The target is the acyl-CoA thioester hydrolase YbgC from Moraxella.

Target sequence: MSTPIFHANYKVYINHTDAGGIVYHANHLTFFENCRRDWLTSLGFDGYFFDTDGMATGTDGHTGKVHFVVSRADLTYKSPLLVDDMIVVTVTDVVKKSASLILSQHIYRCDDDFKNGKIATAGVITLACVMNSEKGIRPHRLPTAFR

Starting minibinder sequence: GDPDIEVVTEPVRATLHLRDDNGRPAGTVTIPATQRVERNRRTGVYRAVLDFDLSADPADLGVSADTEVTEPADN

Computed backbone of the complex, before any changes:
């Protein structure tokens, strides 16, 4: 079993779940995002916007900065997540494109399932790198830190 | 293919709950998306592919994690 690039533990709270205590499928994206955010924090990044090499300009208070938005989420749900589960979420692999990242992320229901490779949810997440402008958002090449 | 795999593809609306640089709520934007759902009736495995049309130019998309897929019940 290969070691993921990053992993962290999260507790499933009742507000993630339906009335039966099963996590709503869309909230699996929330766990994936929290893991990505914690991964970036572990690398020393602060906030949701990232400095460029000074090549971009704008007027919206985020001049010279880019951020990531999900452009595609490919999720495979193999088993449910339940309230009070202590799940493991991973960043398993990252593919870098000129203006996007494609991440492989997994969720395991518990530490034992993580050790045994028993995936609860598998995700392939495409993140588009974008810059805010007066007309909206536009694609931007990855900042140097992600090259 | 497996004859137990059912596939449904349909246009949907996705509501993105935006956050500012401090992570606080900063509004919502609704964008078009395509949802493809594959269900394996034998194993119960469920796969959902959501493809968001960012060409709609939502100005303040700073966060993707709070995406809600809002569509009418059509059963």
């Amino acid at each position: 079993m290969s070691t993921p690039i990053f992993h962290a533990n999260y507790k499933v709270y009742i507000n993630h779940t339906d009335a039966g205590g099963i996590v709503y499928h869309a909230n699996h994206l929330t766990f994936f995002e929290n893991c990505r955010r914690d991964w970036l924090t572990s690398l020393g990044f602060d906030g949701y916007f990232f400095d460029t090499d000074g090549m971009a300009t704008g007027t919206d208070g985020h001049t010279g900065k880019v951020h990531f938005v999900v452009s595609r989420a490919d999720l495979t749900y193999k088993s449910p997540l339940l309230v009070d589960d202590m799940i493991v979420v991973t960043v398993t692999d990252v593919v870098k494109k000129s203006a996007s990242l494609i991440l492989s992320q997994h969720i395991y229901r518990c530490d034992d399932d993580f050790k045994n490779g028993k995936i609860a949810t598998a995700g392939v997440i495409t993140l588009a790198c974008v810059m805010n402008s007066e007309k909206g958002i536009r694609p931007h090449r990855l900042p140097t830190a992600f090259r | 293919g497996d004859p137990d795999i059912e596939v449904v593809t349909e246009p949907v609306r996705a509501t993105l709950h935006l956050r500012d640089d401090n992570g606080r709520p900063a509004g919502t934007v609704t964008i078009p998306a395509t949802q493809r759902v594959e269900r394996n009736r034998r194993t119960g495995v469920y796969r959902a592919v959501l493809d968001f049309d960012l060409s709609a130019d939502p100005a303040d998309l700073g966060v993707s994690a709070d995406t809600e897929v809002t569509e009418p019940a059509d059963n």

Every structure described here, and every gain, loss or tie in binding, is a computational estimate rather than a measurement.

Trial 1. Binder R19, on strand 1, only grazes target Y48. Should I prioritize R19I when choosing which binders to make?

Result: No, predicted binding falls, and the starting design remains the template, the best so far. The variant has no reliable pose, so contacts cannot explain the drop.

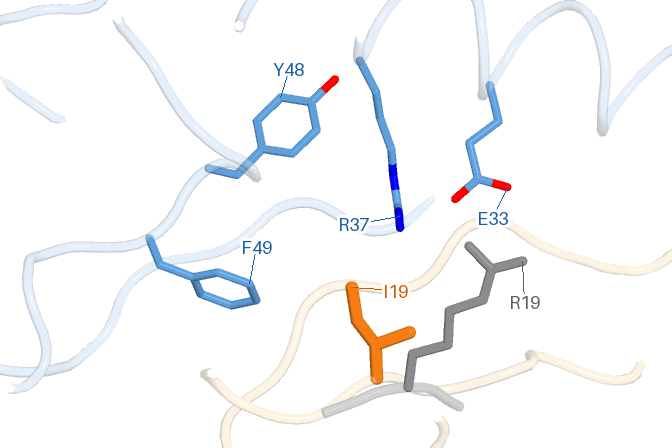
R19I near target E33, R37, Y48 and F49, with the old side chain gray, the new one orange and target residues blue. Only one of the repeated predictions is pictured each time, with dashes for its possible hydrogen bonds; the text goes by what most predictions agree on, which may be fewer bonds.

Trial 2. Binder V49, on strand 3, rests against target R72 and D74. After V49K, how well does the binder bind?

Result: Less well, by prediction. Its placement is uncertain, but lysine may be repelled by target R72.

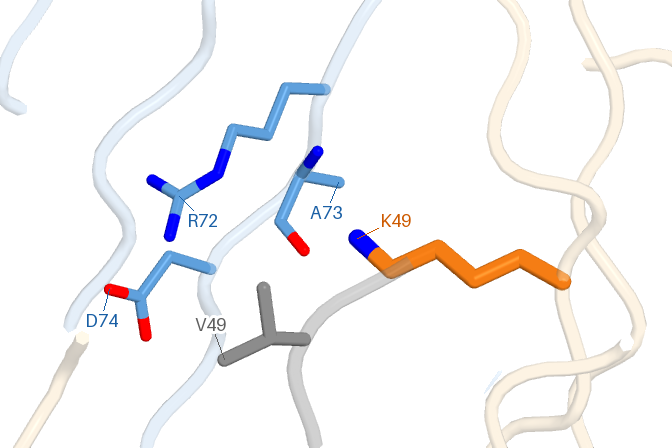
V49K overlaid on the template's pose, beside target R72, A73 and D74.

Trial 3. Does V49E, which puts the opposite charge beside target R72 and D74, make this a weaker binder?

Result: Yes, it is predicted to be weaker, again without a dependable pose. Since both charges lose, valine's compact, strand-favoring shape may be what matters.

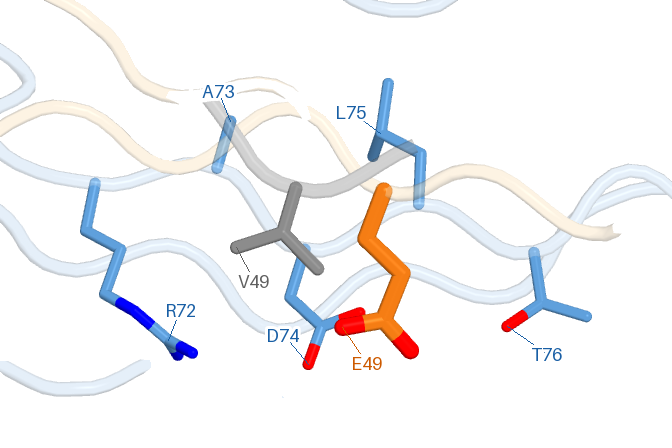
V49E overlaid on the template's pose, beside target R72 through T76.

Trial 4. Binder Y46, on strand 3, touches target H25 and Y77 and pairs with the latter's backbone. Does Y46I strengthen the binder's hold?

Result: Yes, predicted binding strengthens, and Y46I enters the template. Isoleucine keeps the backbone bond and packing with target Y77 but leaves H25. Its branched shape may steady the strand.

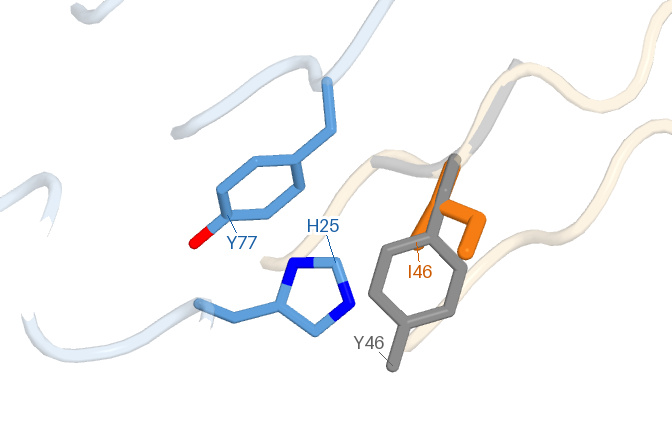
Y46I with target H25 and Y77.

Trial 5. Binder F52, on strand 3, lies against target V70 and S71. Binder V63, in a loop, makes backbone hydrogen bonds to target H67 and N132, and binder E68, on strand 4, brushes target E33. Should I prioritize F52L+V63H+E68F?

Result: Yes, predicted binding rises greatly, and all three join the template. L52 keeps its packing and backbone bond with target S71, H63 skims target F49, H67 and V69, and binder F68 settles on target L29 and V70. Binder R19 also gains a salt bridge to target E33. Covering a hydrophobic patch with a ring plausibly helps, but no mutation is isolated here.

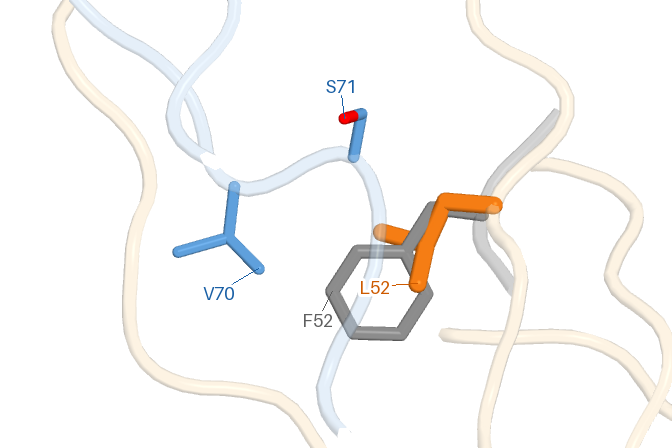
F52L with target V70 and S71.

Trial 6. Binder R47 forms a salt bridge with target D74. In the binder's loop, A65 pairs with the backbone of target V70, and D66 bridges to target R36. How well does R47E+A65S+D66G bind?

Result: Far less well, the prediction says, and no trustworthy pose emerges. Removing the charges behind both salt bridges is a likely cause.

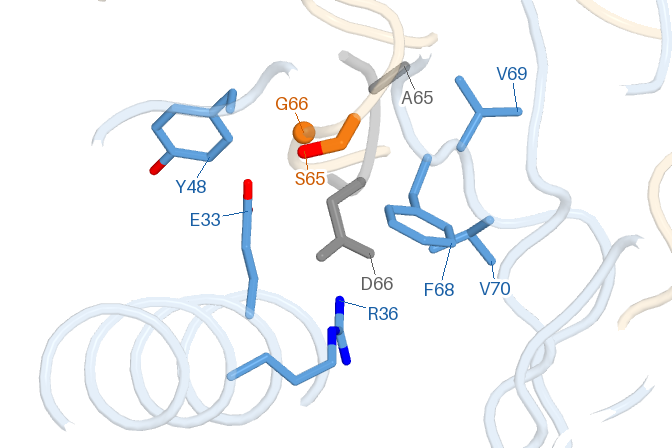
D66G and A65S overlaid on the template's pose, near target E33, R36 and V70.

Trial 7. Binder I46 meets target Y77 through both backbone and side chain. Might I46R make a weaker binder?

Result: Not weaker, just about equivalent in predicted binding, so the template keeps I46. Arginine preserves the backbone pairing and hydrogen-bonds to target H25, perhaps offsetting the lost packing.

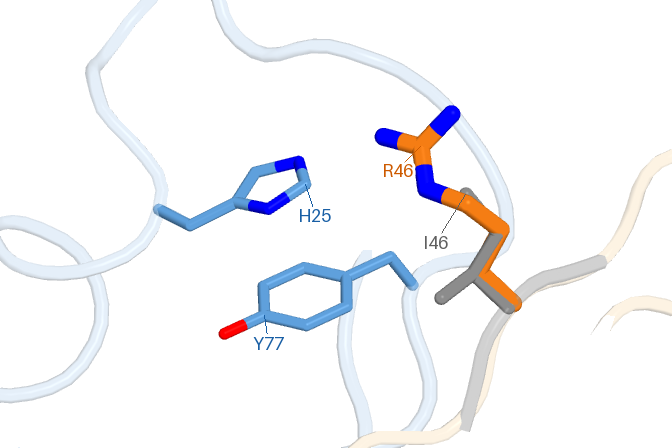
I46R with target H25 and Y77.

Trial 8. Binder L52 leans on target S71 and pairs with its backbone. Does L52Q tighten the hold?

Result: No, computed binding weakens. Glutamine keeps the pairing and bonds to the backbone of target V70, but binder A65 loses its own bond there. A polar side chain may compete with the neighboring loop.

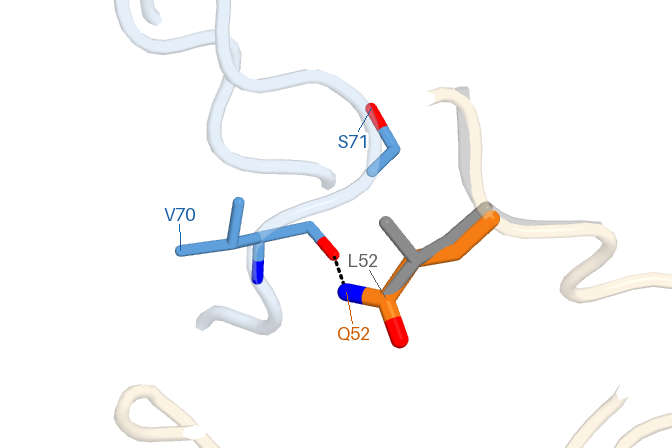
L52Q with target V70 and S71.

Trial 9. Binder D66 bridges to target R36 while touching target V70 and the like-charged E33. Does D66E deserve priority?

Result: Yes, predicted binding rises, and D66E joins the template. Glutamate keeps the bridge and reaches target L127, though E33 remains close. Binder A65 gains a backbone bond with target F68, suggesting that the longer side chain lets the loop sit better.

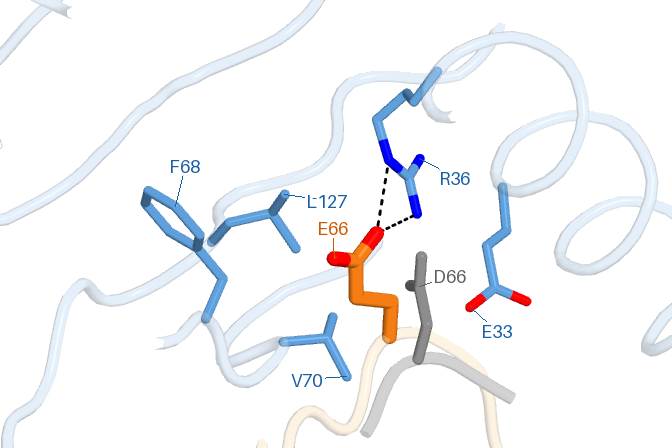
D66E with target E33, R36, V70 and L127.

Trial 10. Binder I46 contacts target Y77, binder L54 covers target V69 and S71, and binder A65 pairs with the backbone at target F68 and V70. After I46Y+L54N+A65L, how good is binding?

Result: It is expected to be much poorer, with no reliable pose. Tyrosine has already ranked below isoleucine at 46, while N54 may sacrifice hydrophobic contact and L65 may crowd the loop.

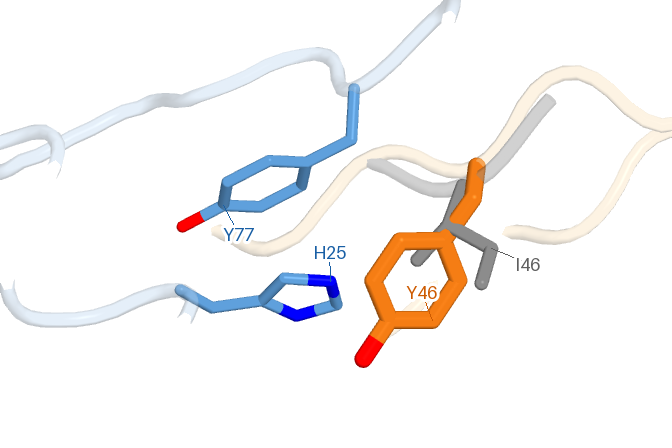
I46Y with target H25 and Y77.

Trial 11. Binder D21 contacts target Y48 and F49, binder V45 touches target K78, and binder L61 nestles against target V69 and I137, its backbone bonding to H67. Is D21A+V45S+L61A a weaker binder?

Result: Yes, weaker as modelled. A21 and S45 keep their contacts, while A61 holds none steadily. That points toward the lost leucine without proving it responsible.

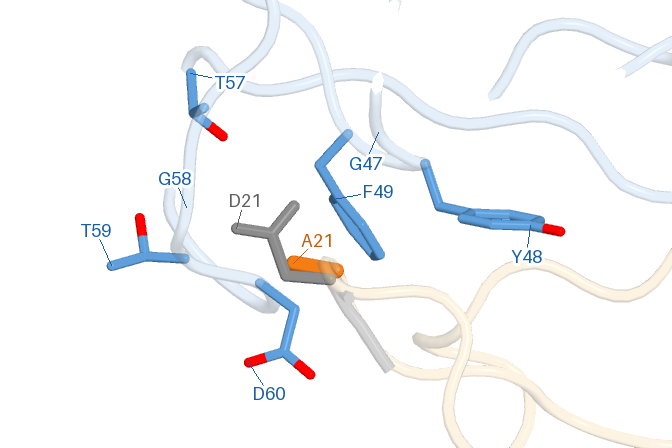
D21A with target G47, Y48, F49 and T57.

Trial 12. Binder H63 bonds through its backbone to target H67. Does H63L strengthen the grip?

Result: No, predicted binding gets weaker. That bond disappears, and leucine only brushes target F49, H62, H67 and V69, apparently finding little hydrophobic packing in return.

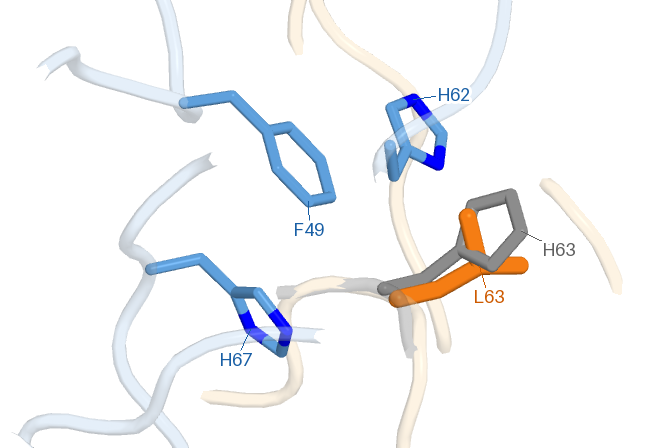
H63L with target F49, H62 and H67.

Trial 13. Binder L54 covers target V69 and S71, binder E66 bridges to target R36, and binder F68 sits on target L29, V70 and A73. Should I put L54A+E66V+F68Y high on my list?

Result: No, predicted binding falls steeply. A54 loses steady contact, V66 merely grazes target E33, and Y68 hardly reaches target A26. Lost packing and the missing salt bridge probably add up.

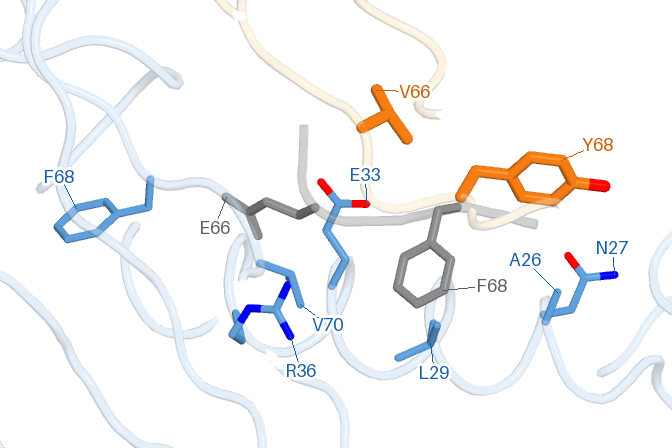
F68Y and E66V with target A26, L29, E33, R36 and V70.

Trial 14. Binder S64, in the loop, touches target Y48 and hydrogen-bonds to the backbone of target F68. How well does the binder bind after S64F?

Result: Much less well, by computation. Phenylalanine still meets target Y48 but has no hydroxyl for the bond. Binder R19, D21 and V45 also lose contacts, suggesting that the bulk shifts the binder.

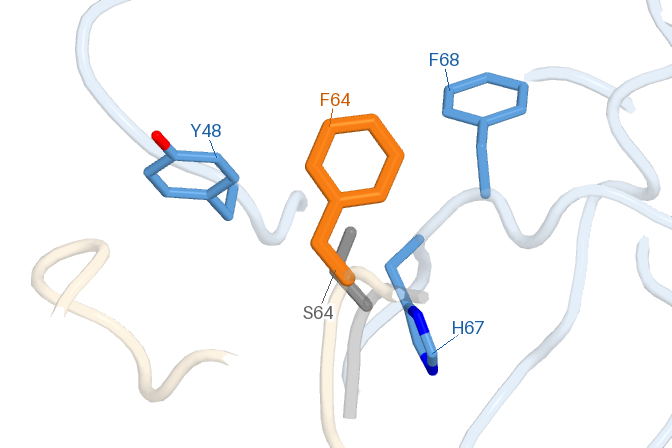
S64F with target Y48, H67 and F68.

Trial 15. Binder G23, in a loop, lightly touches target Y48. Would G23M weaken binding?

Result: Yes, it is predicted to be far weaker. Methionine gains packing against target R37 and Y48, but binder D21 loses its backbone bond to Y48. The loop may need a shape that glycine adopts more easily.

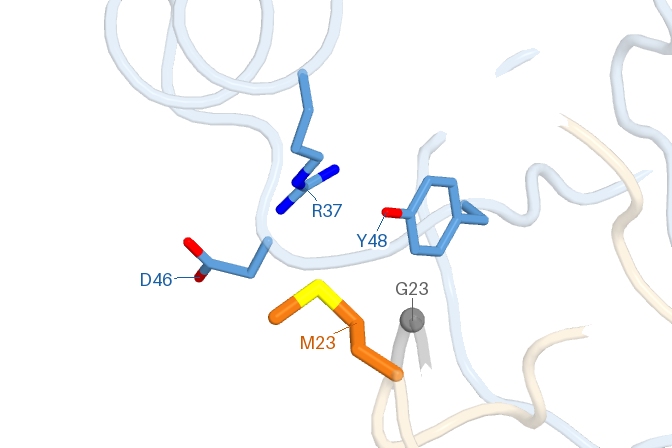
G23M with target R37, D46 and Y48.

Trial 16. Binder L50 pairs with the backbone at target A73, and binder A65 does so at target F68 and V70. Binder L61 contacts target H67, V69 and I137. Does L50F+L61V+A65S strengthen the hold?

Result: No, predicted binding stays roughly level, and the template is unchanged. F50 and S65 keep their backbone pairings, F50 adds target H25, and V61 retains only target V69. Gains and losses may cancel.

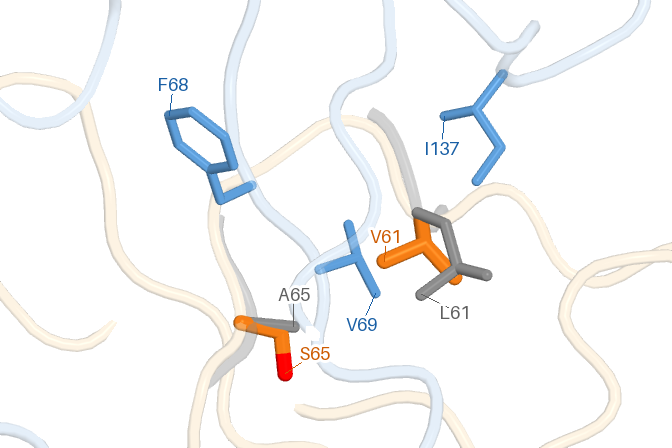
L61V and A65S with target F68, V69 and I137.

Trial 17. Binder F68 covers target L29, V70 and A73. Is F68I worth prioritizing?

Result: No, predicted binding drops sharply. Isoleucine makes no lasting target contact, and binder A65 loses its bond to target F68. Hydrophobicity alone seems insufficient without the ring's reach and flat face.

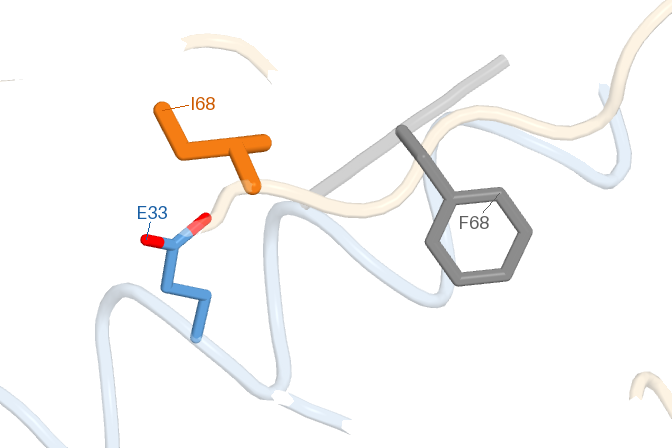
F68I near target E33, with the template overlaid on the variant's pose.

Trial 18. Binder D21 pairs with the backbone of target Y48, binder D51 bridges to target R72, and binder L52 lies against target V70 and S71. How well does D21S+D51L+L52Y bind?

Result: Far less well, according to the prediction. Y52 keeps its contacts, but S21 loses the backbone bond, and L51 touches target R72 without a salt bridge. These polar losses may be responsible, though the effects cannot be separated.

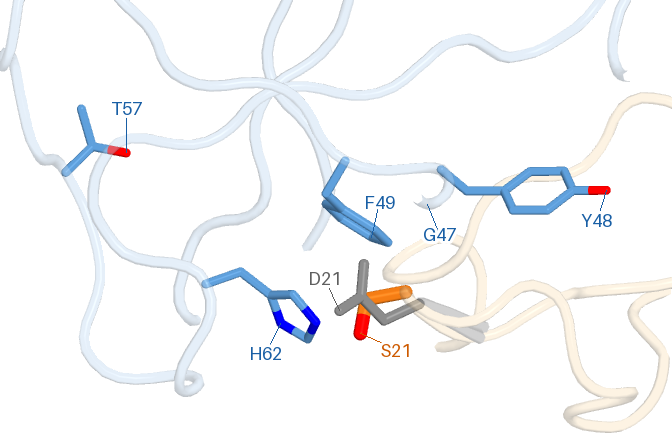
D21S with target Y48, F49, T57 and H62.

Trial 19. Binder D21 contacts target Y48 and F49, binder H63 bonds to target H67, and binder T67, on strand 4, rests on target L29 and E33. Does D21G+H63R+T67S make a weaker binder?

Result: Yes, modelled binding is weaker. G21 trades packing on target F49 for a backbone bond to T59, R63 keeps its bond, and S67 trades packing on target E33 for a hydrogen bond. The new bonds may not repay the lost packing.

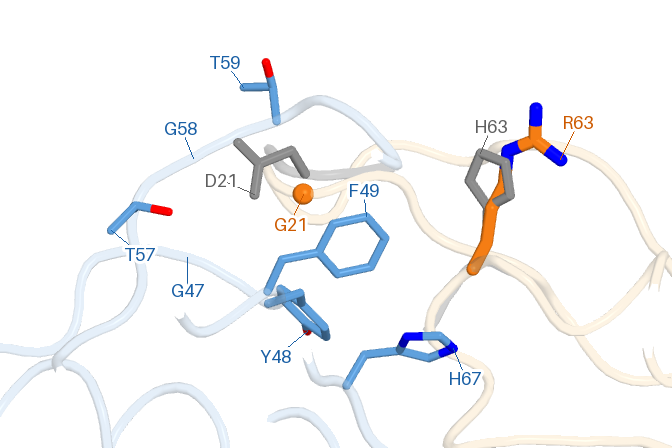
D21G and H63R with target Y48, F49, T59 and H67.

The best design overall is the template from trial 9, Y46I+F52L+V63H+D66E+E68F, which is predicted to bind far better than the start and has a confidently modelled interface.

Final sequence: GDPDIEVVTEPVRATLHLRDDNGRPAGTVTIPATQRVERNRRTGVIRAVLDLDLSADPADLGHSAETFVTEPADN

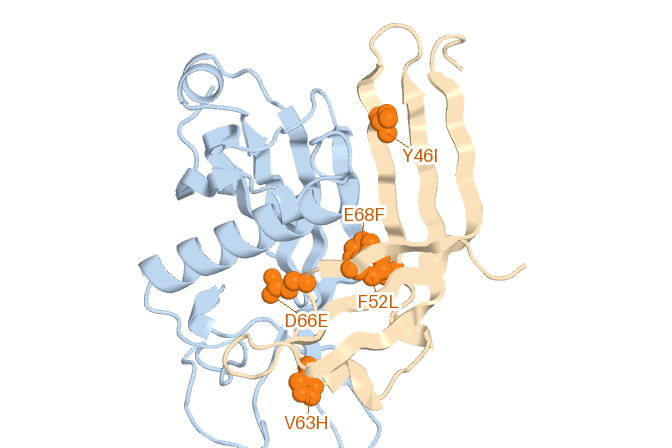
The final complex, with the target pale blue, the binder pale orange and side chains that differ from the start as orange spheres.

The predictions favor a binder whose strand 3 pairs, through the backbone at positions 46, 48, 50 and 52, with target Y77, L75, A73 and S71. Along this strand they prefer isoleucine or arginine to tyrosine at 46, valine to lysine or glutamate at 49, and leucine to glutamine at 52.

Beyond the strand, they favor phenylalanine at binder 68, over target L29, V70 and A73, and glutamate at binder 66, facing target R36. The binder's loops do best with glycine at 23, serine at 64 and histidine rather than leucine at 63. Combined mutations suggest, less firmly, keeping hydrophobic side chains at binder 54 and 61 around target V69, along with the salt bridges from binder R47 and D51 to target D74 and R72.

The predictions discourage replacing binder R19, which bridges to target E33, giving up the ring at binder 68, or putting bulky residues at binder 23 and 64, where even a side chain that touches the target can cost the hydrogen bonds around it.